Mutations in a minibinder against a bacterial universal stress protein

The starting design was a helical minibinder of 63 residues that rested its second and third helices against a largely helical face of a bacterial universal stress protein. Every structure and binding outcome described here was computed, and none was measured.

Target sequence: MSPKKIMVPLVPSAKDLKSVHYAMSLAERLSAHVYILQQADASGLDNPLSLWMGEALLDLINSARQAGLVVSHHITHRNLEEEIVGLVRDEGIDVLVFGDDDAAGERLVLQIKPLIPSQIIQVKGKDHINYLKEEDGAR

Starting design: SVDIMAMSKEELRKYLEELIKKHPEMRPYAKQILKWLEEEDDDSPWYLRFLKQVLVAMLRDFQ

Co-folded model of the target and the binder:
């Protein structure tokens, strides 16, 4: 059975890395590959917390790779919807994992939901996993 | 020397409170991290890990 592929889209309004940590834990259990798709946002340069959150993400990716996880990190400056759909198609992404995002993130999920075959999960906390879409047919 | 990643939630809270008390330059950021820690409902080890990683990044900048 080929490895499952888990994508974590990170919108600019993301306030934490719960989706990333969940995806890495899931990938450990499933021997899956993780694809982090980060939308670039220059507007946060005046807030040191945004920079430290970015550094925390890089440290987490490095730690995961040293632990043996296959992690890809993609940064895009363009439409996140188009990048998600393209990467799902080109890489065969099985699962999308979203965090507790704002209204823009919720709109993004509604827009991509009919366009992809992948399962969509939202992580709000350890015991708060919302299954927003089931996978279209087994592979 | 201090192993932030090994701290319990309560140890992290006390550490942040000490930063707020003793280090004016870190105070507004340590307050925000503490607010996030207190807003999270308990026993979220991976969220706790994230907050610790943010704190580590902050401390690196203030060395």
């Amino acid at each position: 059975m080929s490895p499952k592929k888990i994508m974590v889209p990170l919108v600019p309004s993301a306030k934490d890395l719960k989706s990333v940590h969940y995806a890495m834990s899931l990938a450990e259990r499933l021997s899956a590959h993780v694809y982090i798709l980060q939308q670039a946002d220059a507007s946060g340069l005046d807030n040191p917390l945004s920079l430290w959150m970015g550094e925390a993400l890089l440290d987490l990716i490095n730690s995961a790779r040293q632990a043996g996880l296959v992690v890809s990190h993609h940064i895009t400056h363009r439409n996140l919807e188009e990048e998600i759909v393209g990467l799902v198609r080109d890489e065969g992404i099985d699962v999308l994992v979203f965090g507790d995002d704002d209204a823009a993130g919720e709109r993004l999920v509604l827009q991509i939901k009919p366009l992809i075959p992948s399962q969509i999960i939202q992580v709000k906390g350890k015991d708060h996993i919302n299954y927003l879409k089931e996978e279209d047919g087994a592979r | 020397s201090v192993d932030i990643m090994a701290m319990s939630k309560e140890e992290l809270r006390k550490y942040l409170e000490e930063l707020i008390k003793k280090h004016p330059e870190m105070r507004p950021y340590a307050k925000q991290i503490l607010k996030w820690l207190e807003e999270e409902d308990d026993d979220s080890p991976w969220y706790l890990r994230f907050l610790k990683q943010v704190l580590v990044a902050m401390l690196r900048d203030f060395q």

From helix 2, binder Tyr29, Gln32 and Trp36 gathered around target Leu49. Along helix 3, binder Trp46 met target His21, Tyr47 lay against target Asp16 and Lys18, and Phe50 and Val54 covered target Met53. Binder Ala57, Met58, Asp61 and Phe62 joined Tyr29 around target Trp52. This design was the first baseline, meaning the best design so far.

In trial 1, when binder Asp61 was changed to Asn, predicted binding went down. The aspartate had lain against target Trp52 and hydrogen bonded to it, despite the like charge of target Glu55 nearby. The variant could not be placed reliably, so that hydrogen bond may have mattered more than the repulsion. Asp61 stayed.

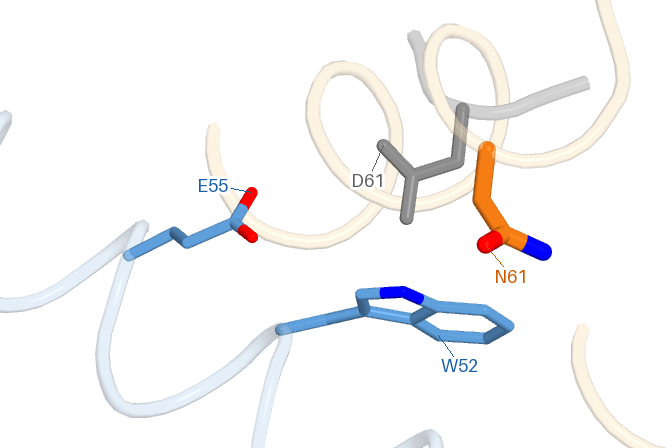
Binder Asp61 to Asn beside target Trp52 and Glu55, with the old side chain gray, the new one orange and target residues blue. The close-ups each come from a single predicted structure, whose polar contacts are dashed; the text follows the consensus of the predictions, so the two can differ.

Trial 2 changed binder Trp46 to Glu and ranked below the baseline for predicted binding. The glutamate still touched target His21, but the binder shifted, bringing its Trp36 to target Lys15 and its Asp42 to target Lys126. These contacts apparently did not make up for losing a broad aromatic surface, and the mutation was dropped.

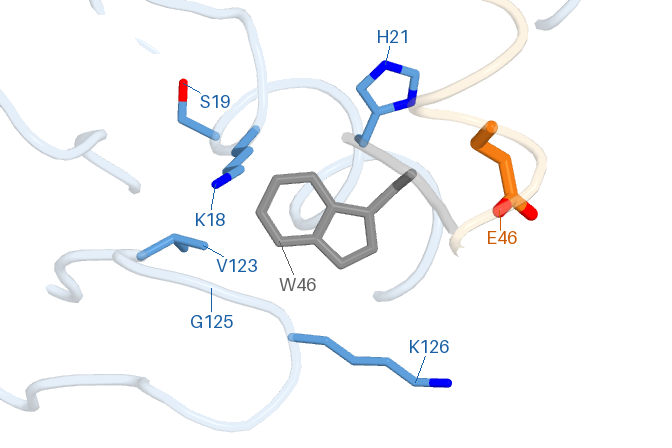
Binder Trp46 to Glu, with target Lys18, Ser19, His21 and Lys126.

As for trial 3, binder Trp46 to Phe, the design ended up with better predicted binding. Where tryptophan had met only target His21, phenylalanine settled among target Met24, Ser25, Leu60, Ala64 and Leu69. Binder Trp36, Phe50 and Val54 also gained contacts with target Asp16, Leu60 and Ala56, respectively. The smaller ring probably fitted a mostly nonpolar pocket that the indole could not enter. Phe46 was carried forward.

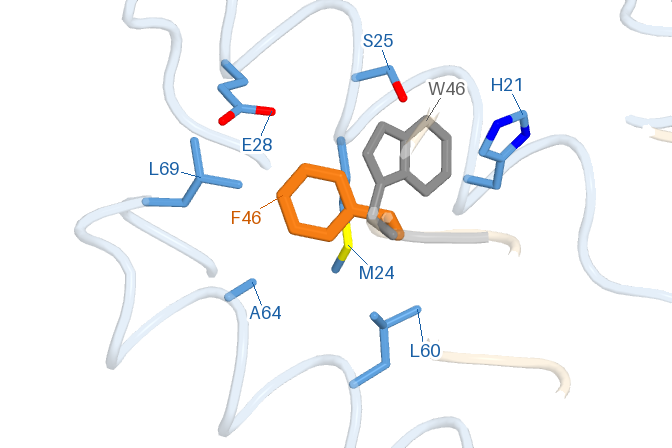
Binder Trp46 to Phe among target His21, Met24, Ser25, Leu60, Ala64 and Leu69, with the old binder laid onto the new pose.

Trial 4 combined binder Glu39 to Asp with Arg49 to Phe, and the computed verdict was detrimental. Glu39 had formed a salt bridge with target Lys18, whereas the shorter aspartate held no steady contact. Position 49 moved from target Ser63 to His21 and Leu60. Binder Ser44 lost its hydrogen bond to target His21, while Trp36 and Phe46 came away from target Asp16 and Met24. The loss could not be assigned to either mutation, and the baseline stood.

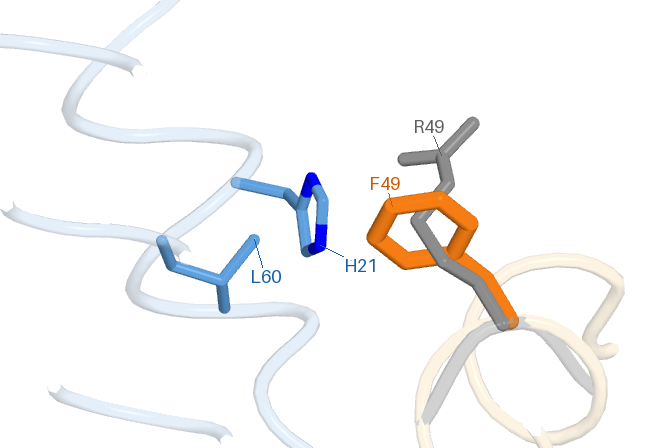
Binder Arg49 to Phe near target His21 and Leu60, with the old binder laid onto the new pose.

Trial 5 put Pro45 to Lys and Ala57 to Leu on the binder, and predicted binding was up on the baseline. Proline had had no lasting partner, but lysine formed a salt bridge with target Glu28. Leucine kept alanine's contacts with target Trp52 and Glu55 and extended to Ala56. Binder Arg49 also paired with target Asp59, although Phe50 and Val54 gave up target Leu60 and Ala56. Charge pairing, fuller packing or both could explain the gain, and both mutations were kept.

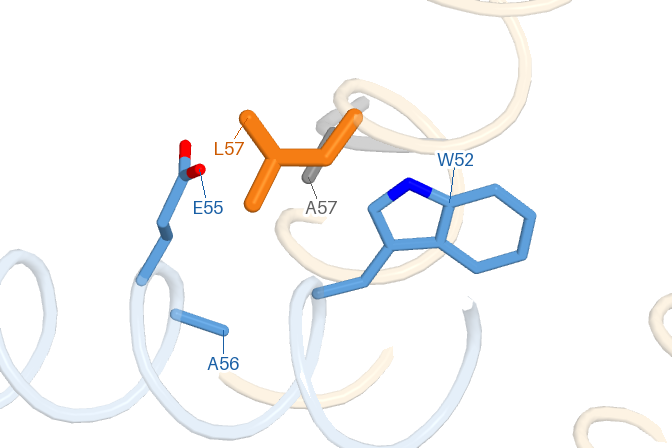
Binder Ala57 to Leu, with target Trp52, Glu55 and Ala56.

When binder Glu40 was changed to Asp in trial 6, predicted binding fell. This loop residue had only grazed target His21 and Lys126, and afterward it grazed target Lys18. Such faint contacts did not explain the result. Glu40 remained.

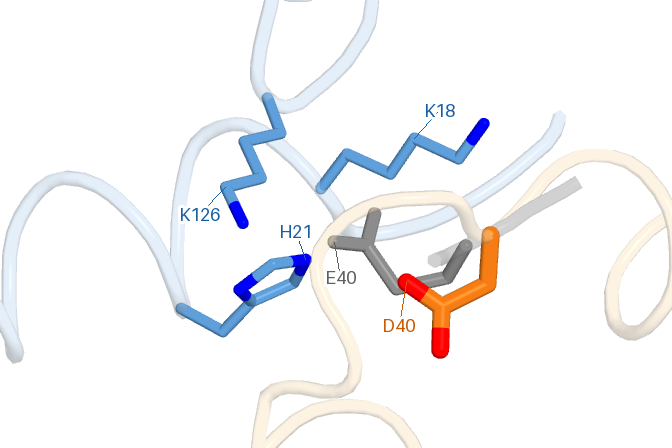
Binder Glu40 to Asp, with target Lys18, His21 and Lys126.

Trial 7 tested binder Arg49 to Phe alone, and it ranked above the baseline for predicted binding. Arginine's salt bridge to target Asp59 and hydrogen bond to Ser63 gave way to a ring lying across target Asp59, Leu60 and Ser63, while binder Gln53 gained a hydrogen bond to Asp59. Covering the leucine while the aspartate kept a polar partner plausibly paid for the exchange. Phe49 was kept. Its different showing in trial 4 may have reflected the companion mutation or the earlier baseline.

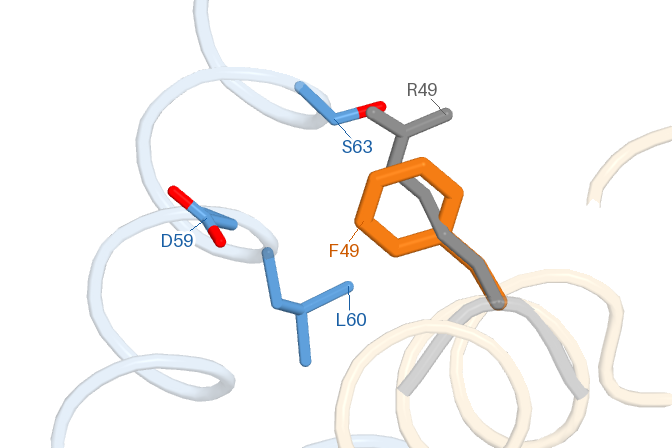
Binder Arg49 to Phe, with target Asp59, Leu60 and Ser63.

Trial 8 brought together binder Gln32 to Arg, Lys45 to Leu and Phe50 to Trp, and the prediction judged them strongly detrimental. Position 32 stayed on target Leu49, but leucine could not maintain the salt bridge to target Glu28. Tryptophan retained target Leu17, Met53 and Ala56 while losing target Leu57, and binder Phe46 slipped from target Ser25 and Leu69. A lost charge pair and an oversized ring were both plausible causes. None of the mutations was kept.

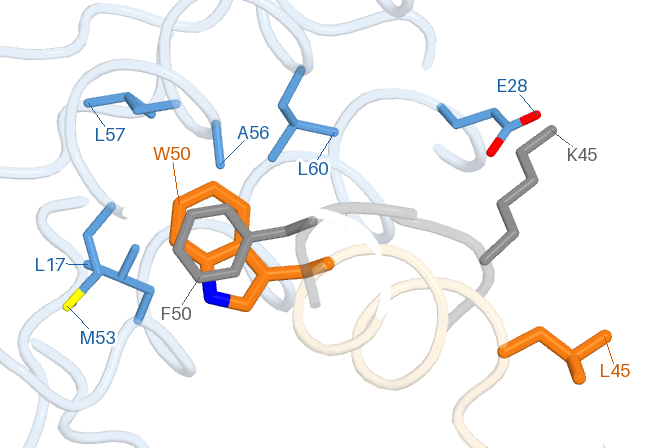
Binder Phe50 to Trp and Lys45 to Leu, with target Leu17, Glu28, Met53, Ala56, Leu57 and Leu60.

As for trial 9, binder Asp41 to Glu with Tyr47 to Glu, predicted binding ended up far worse. Asp41 had sat near the like charge of target Asp127, and Tyr47 had rested on target Lys18 and His21. The variant had no dependable placement, leaving no new contacts to explain the loss or divide it between the mutations. The baseline was unchanged.

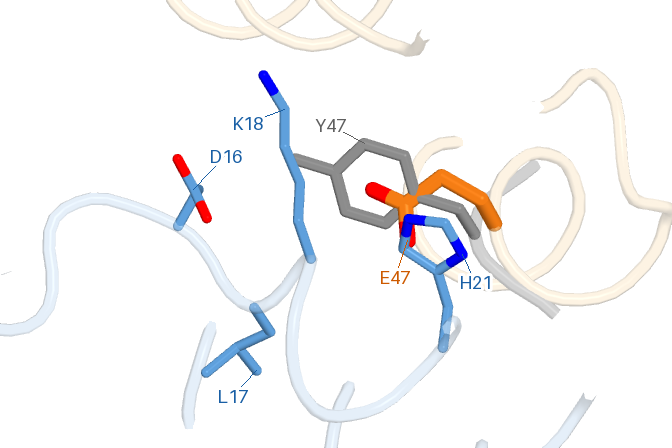
Binder Tyr47 to Glu near target Asp16, Leu17, Lys18 and His21, with the variant laid onto the earlier pose.

Trial 10 changed binder Phe46 to Val, Phe49 to Thr and Val54 to Phe, and the computed verdict was severely detrimental. The two original rings had covered target Leu60 and its neighbors, and Val54 had touched target Met53. No convincing complex emerged afterward. Small, branched replacements probably left that surface poorly filled, and the new ring may have been crowded, but these effects were not separated. The variant was discarded.

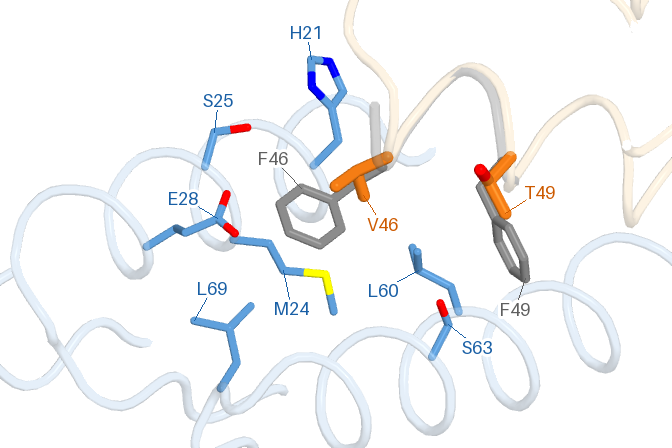
Binder Phe46 to Val and Phe49 to Thr near target His21, Met24, Leu60, Ser63 and Leu69, with the variant laid onto the earlier pose.

With Trp36 to Met, Phe46 to Thr and Tyr47 to Lys on the binder in trial 11, predicted binding was far below the baseline. Trp36 had spanned target Asp16, Leu49 and Met53, Phe46 had filled its pocket, and Tyr47 had adjoined target Lys18. The variant's position on the target was uncertain. Lost aromatic packing and a positive charge beside Lys18 could each have contributed, and the set was dropped.

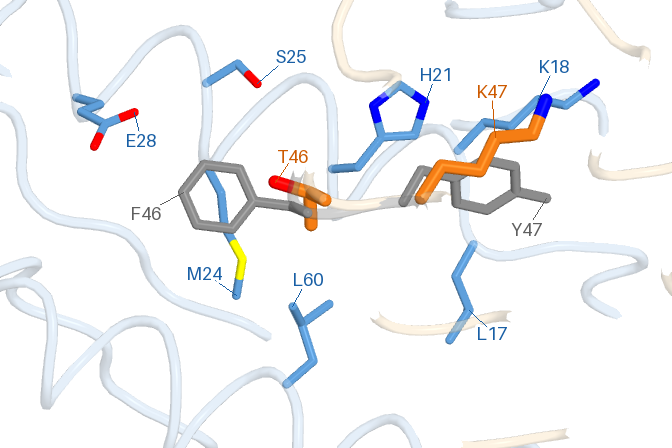
Binder Phe46 to Thr and Tyr47 to Lys near target Lys18, His21, Met24 and Leu60, with the variant laid onto the earlier pose.

When trial 12 applied binder Glu39 to Asp, Tyr47 to Glu and Gln53 to Arg, predicted binding went up. Asp39 only brushed target Lys18, but Glu47 took over that salt bridge while staying against target His21. Arg53 kept glutamine's packing on target Ala56 and Asp59 and turned the hydrogen bond with Asp59 into a salt bridge. Binder Phe46 and Val54 lost touch with target Ala64 and Met53. Better charge matching was a likely reason, though no mutation could be credited alone. Asp39 and Glu47 had each appeared in a losing variant, suggesting that context mattered. All three entered the baseline.

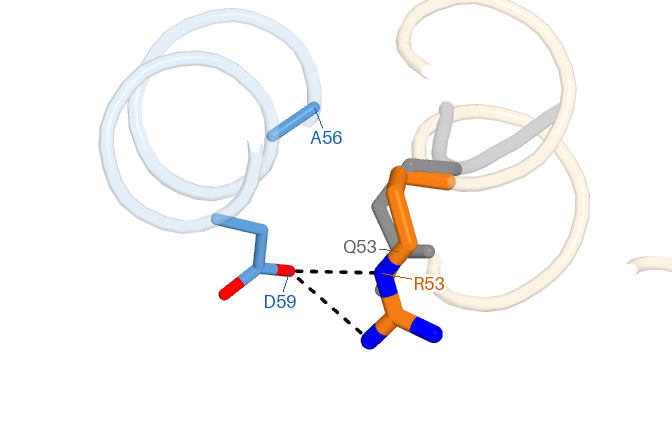
Binder Gln53 to Arg, with target Ala56 and Asp59.

Compared with that baseline, trial 13, binder His23 to Lys with Lys31 to Glu, ranked about equally for predicted binding. Neither the loop position 23 nor the helix 2 position 31 engaged the target steadily before or after, which probably explained their tolerance. Neither mutation was retained.

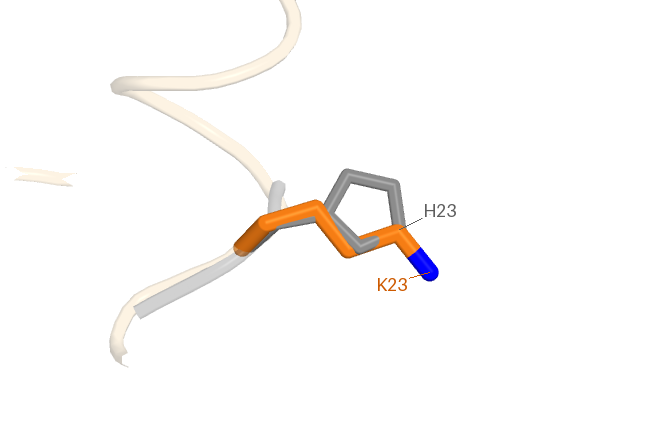
Binder His23 to Lys, with no target residue close enough to be drawn.

As for binder Ser44 to Asp in trial 14, the design was predicted to bind about as well as before. The loop serine had skimmed target His21 and Ser25, and aspartate added only a glancing contact with target Tyr22. The new charge apparently found no useful partner, and Ser44 stayed.

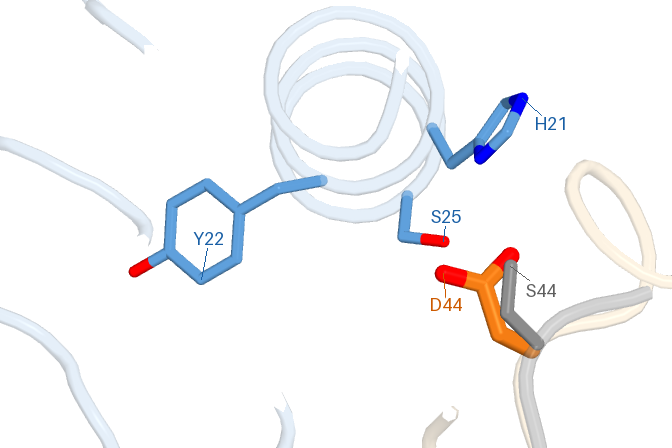
Binder Ser44 to Asp, with target His21, Tyr22 and Ser25.

Trial 15 paired binder Ser44 to Met with Glu47 to Lys, and the modelled effect was strongly detrimental. Neither new side chain held onto the target, and the salt bridge to target Lys18 disappeared. Binder Lys45 lost target Glu28, and Phe46 lost target Met24 and Ser25, while new contacts arose at target Lys15 and Lys126. Repulsion from Lys18 may have displaced the binder, although the methionine could also have contributed. Both were dropped.

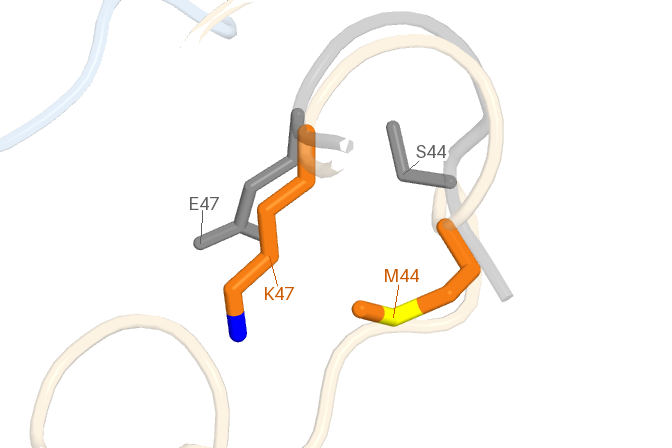
Binder Glu47 to Lys and Ser44 to Met, with the old binder laid onto the new pose and no target residue close enough to be drawn.

With Asp41 to Glu on the binder in trial 16, predicted binding was flat against the baseline. Either loop residue leaned on target Lys126. Glutamate came near the like charge of target Asp127, while binder Asp39 gained a hydrogen bond to the Lys126 backbone, so small effects may have cancelled. Asp41 was retained.

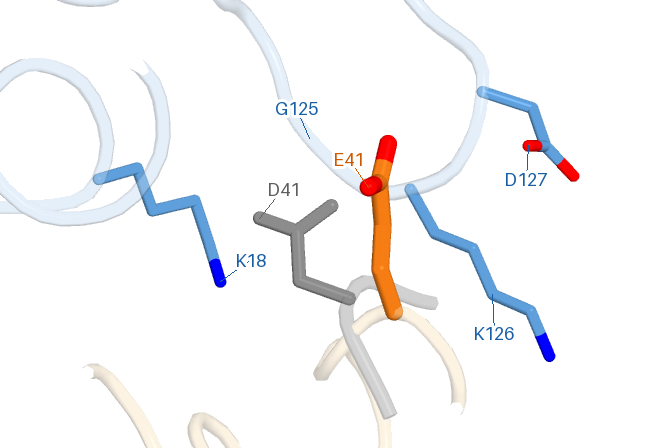
Binder Asp41 to Glu, with target Lys18, Gly125, Lys126 and Asp127.

When binder Tyr29 was changed to Ser in trial 17, predicted binding dropped sharply. The tyrosine had reached from helix 2 to target Pro48 and Trp52, and without it no reliable arrangement was found. Serine was presumably too small and polar to replace a ring packed against those two ring-shaped side chains. Tyr29 stayed.

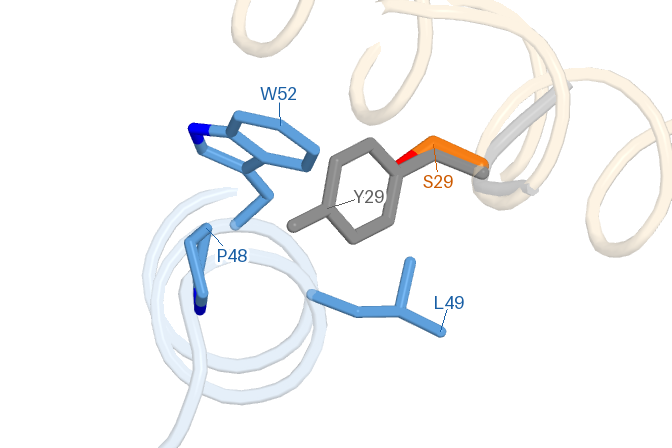
Binder Tyr29 to Ser near target Pro48, Leu49 and Trp52, with the variant laid onto the earlier pose.

The best design overall came from trial 12. It ranked far above the start for predicted binding and had a confidently modelled interface. It carried Glu39 to Asp, Pro45 to Lys, Trp46 to Phe, Tyr47 to Glu, Arg49 to Phe, Gln53 to Arg and Ala57 to Leu.

Final design: SVDIMAMSKEELRKYLEELIKKHPEMRPYAKQILKWLEDEDDDSKFELFFLKRVLVLMLRDFQ

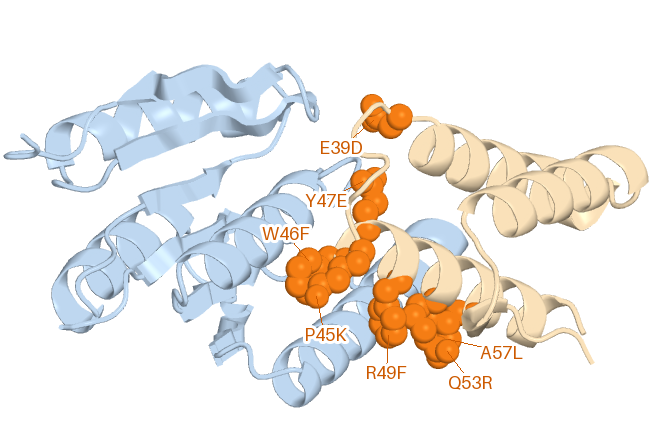
The whole final complex, with the target pale blue, the binder pale orange and side chains that differ from the start as orange spheres.

The predictions favored an aromatic core bordered by matched charges. Single mutations gave the clearest support to binder Phe46 in the pocket around target Met24, Leu60 and Leu69, Phe49 over target Leu60 and Ser63, and Tyr29 and Asp61 at target Trp52. Binder Trp36 and Phe50 covered target Met53, and binder Leu57, Met58 and Phe62 surrounded Trp52, though none was tested alone. At the border, binder Lys45, Glu47, Arg53 and Arg60 paired with target Glu28, Lys18, Asp59 and Glu55, respectively, again without individual tests.

The predictions disfavored shrinking binder Tyr29 to serine, neutralizing Asp61 to asparagine, shortening Glu40, and placing tryptophan or glutamate at position 46. They also went strongly against combinations with a small residue at 46, lysine at 47, or leucine at 45 alongside tryptophan at 50. What they favored along helix 3 was phenylalanine-sized rings on the nonpolar patch, flanked by charges opposite to the target's own.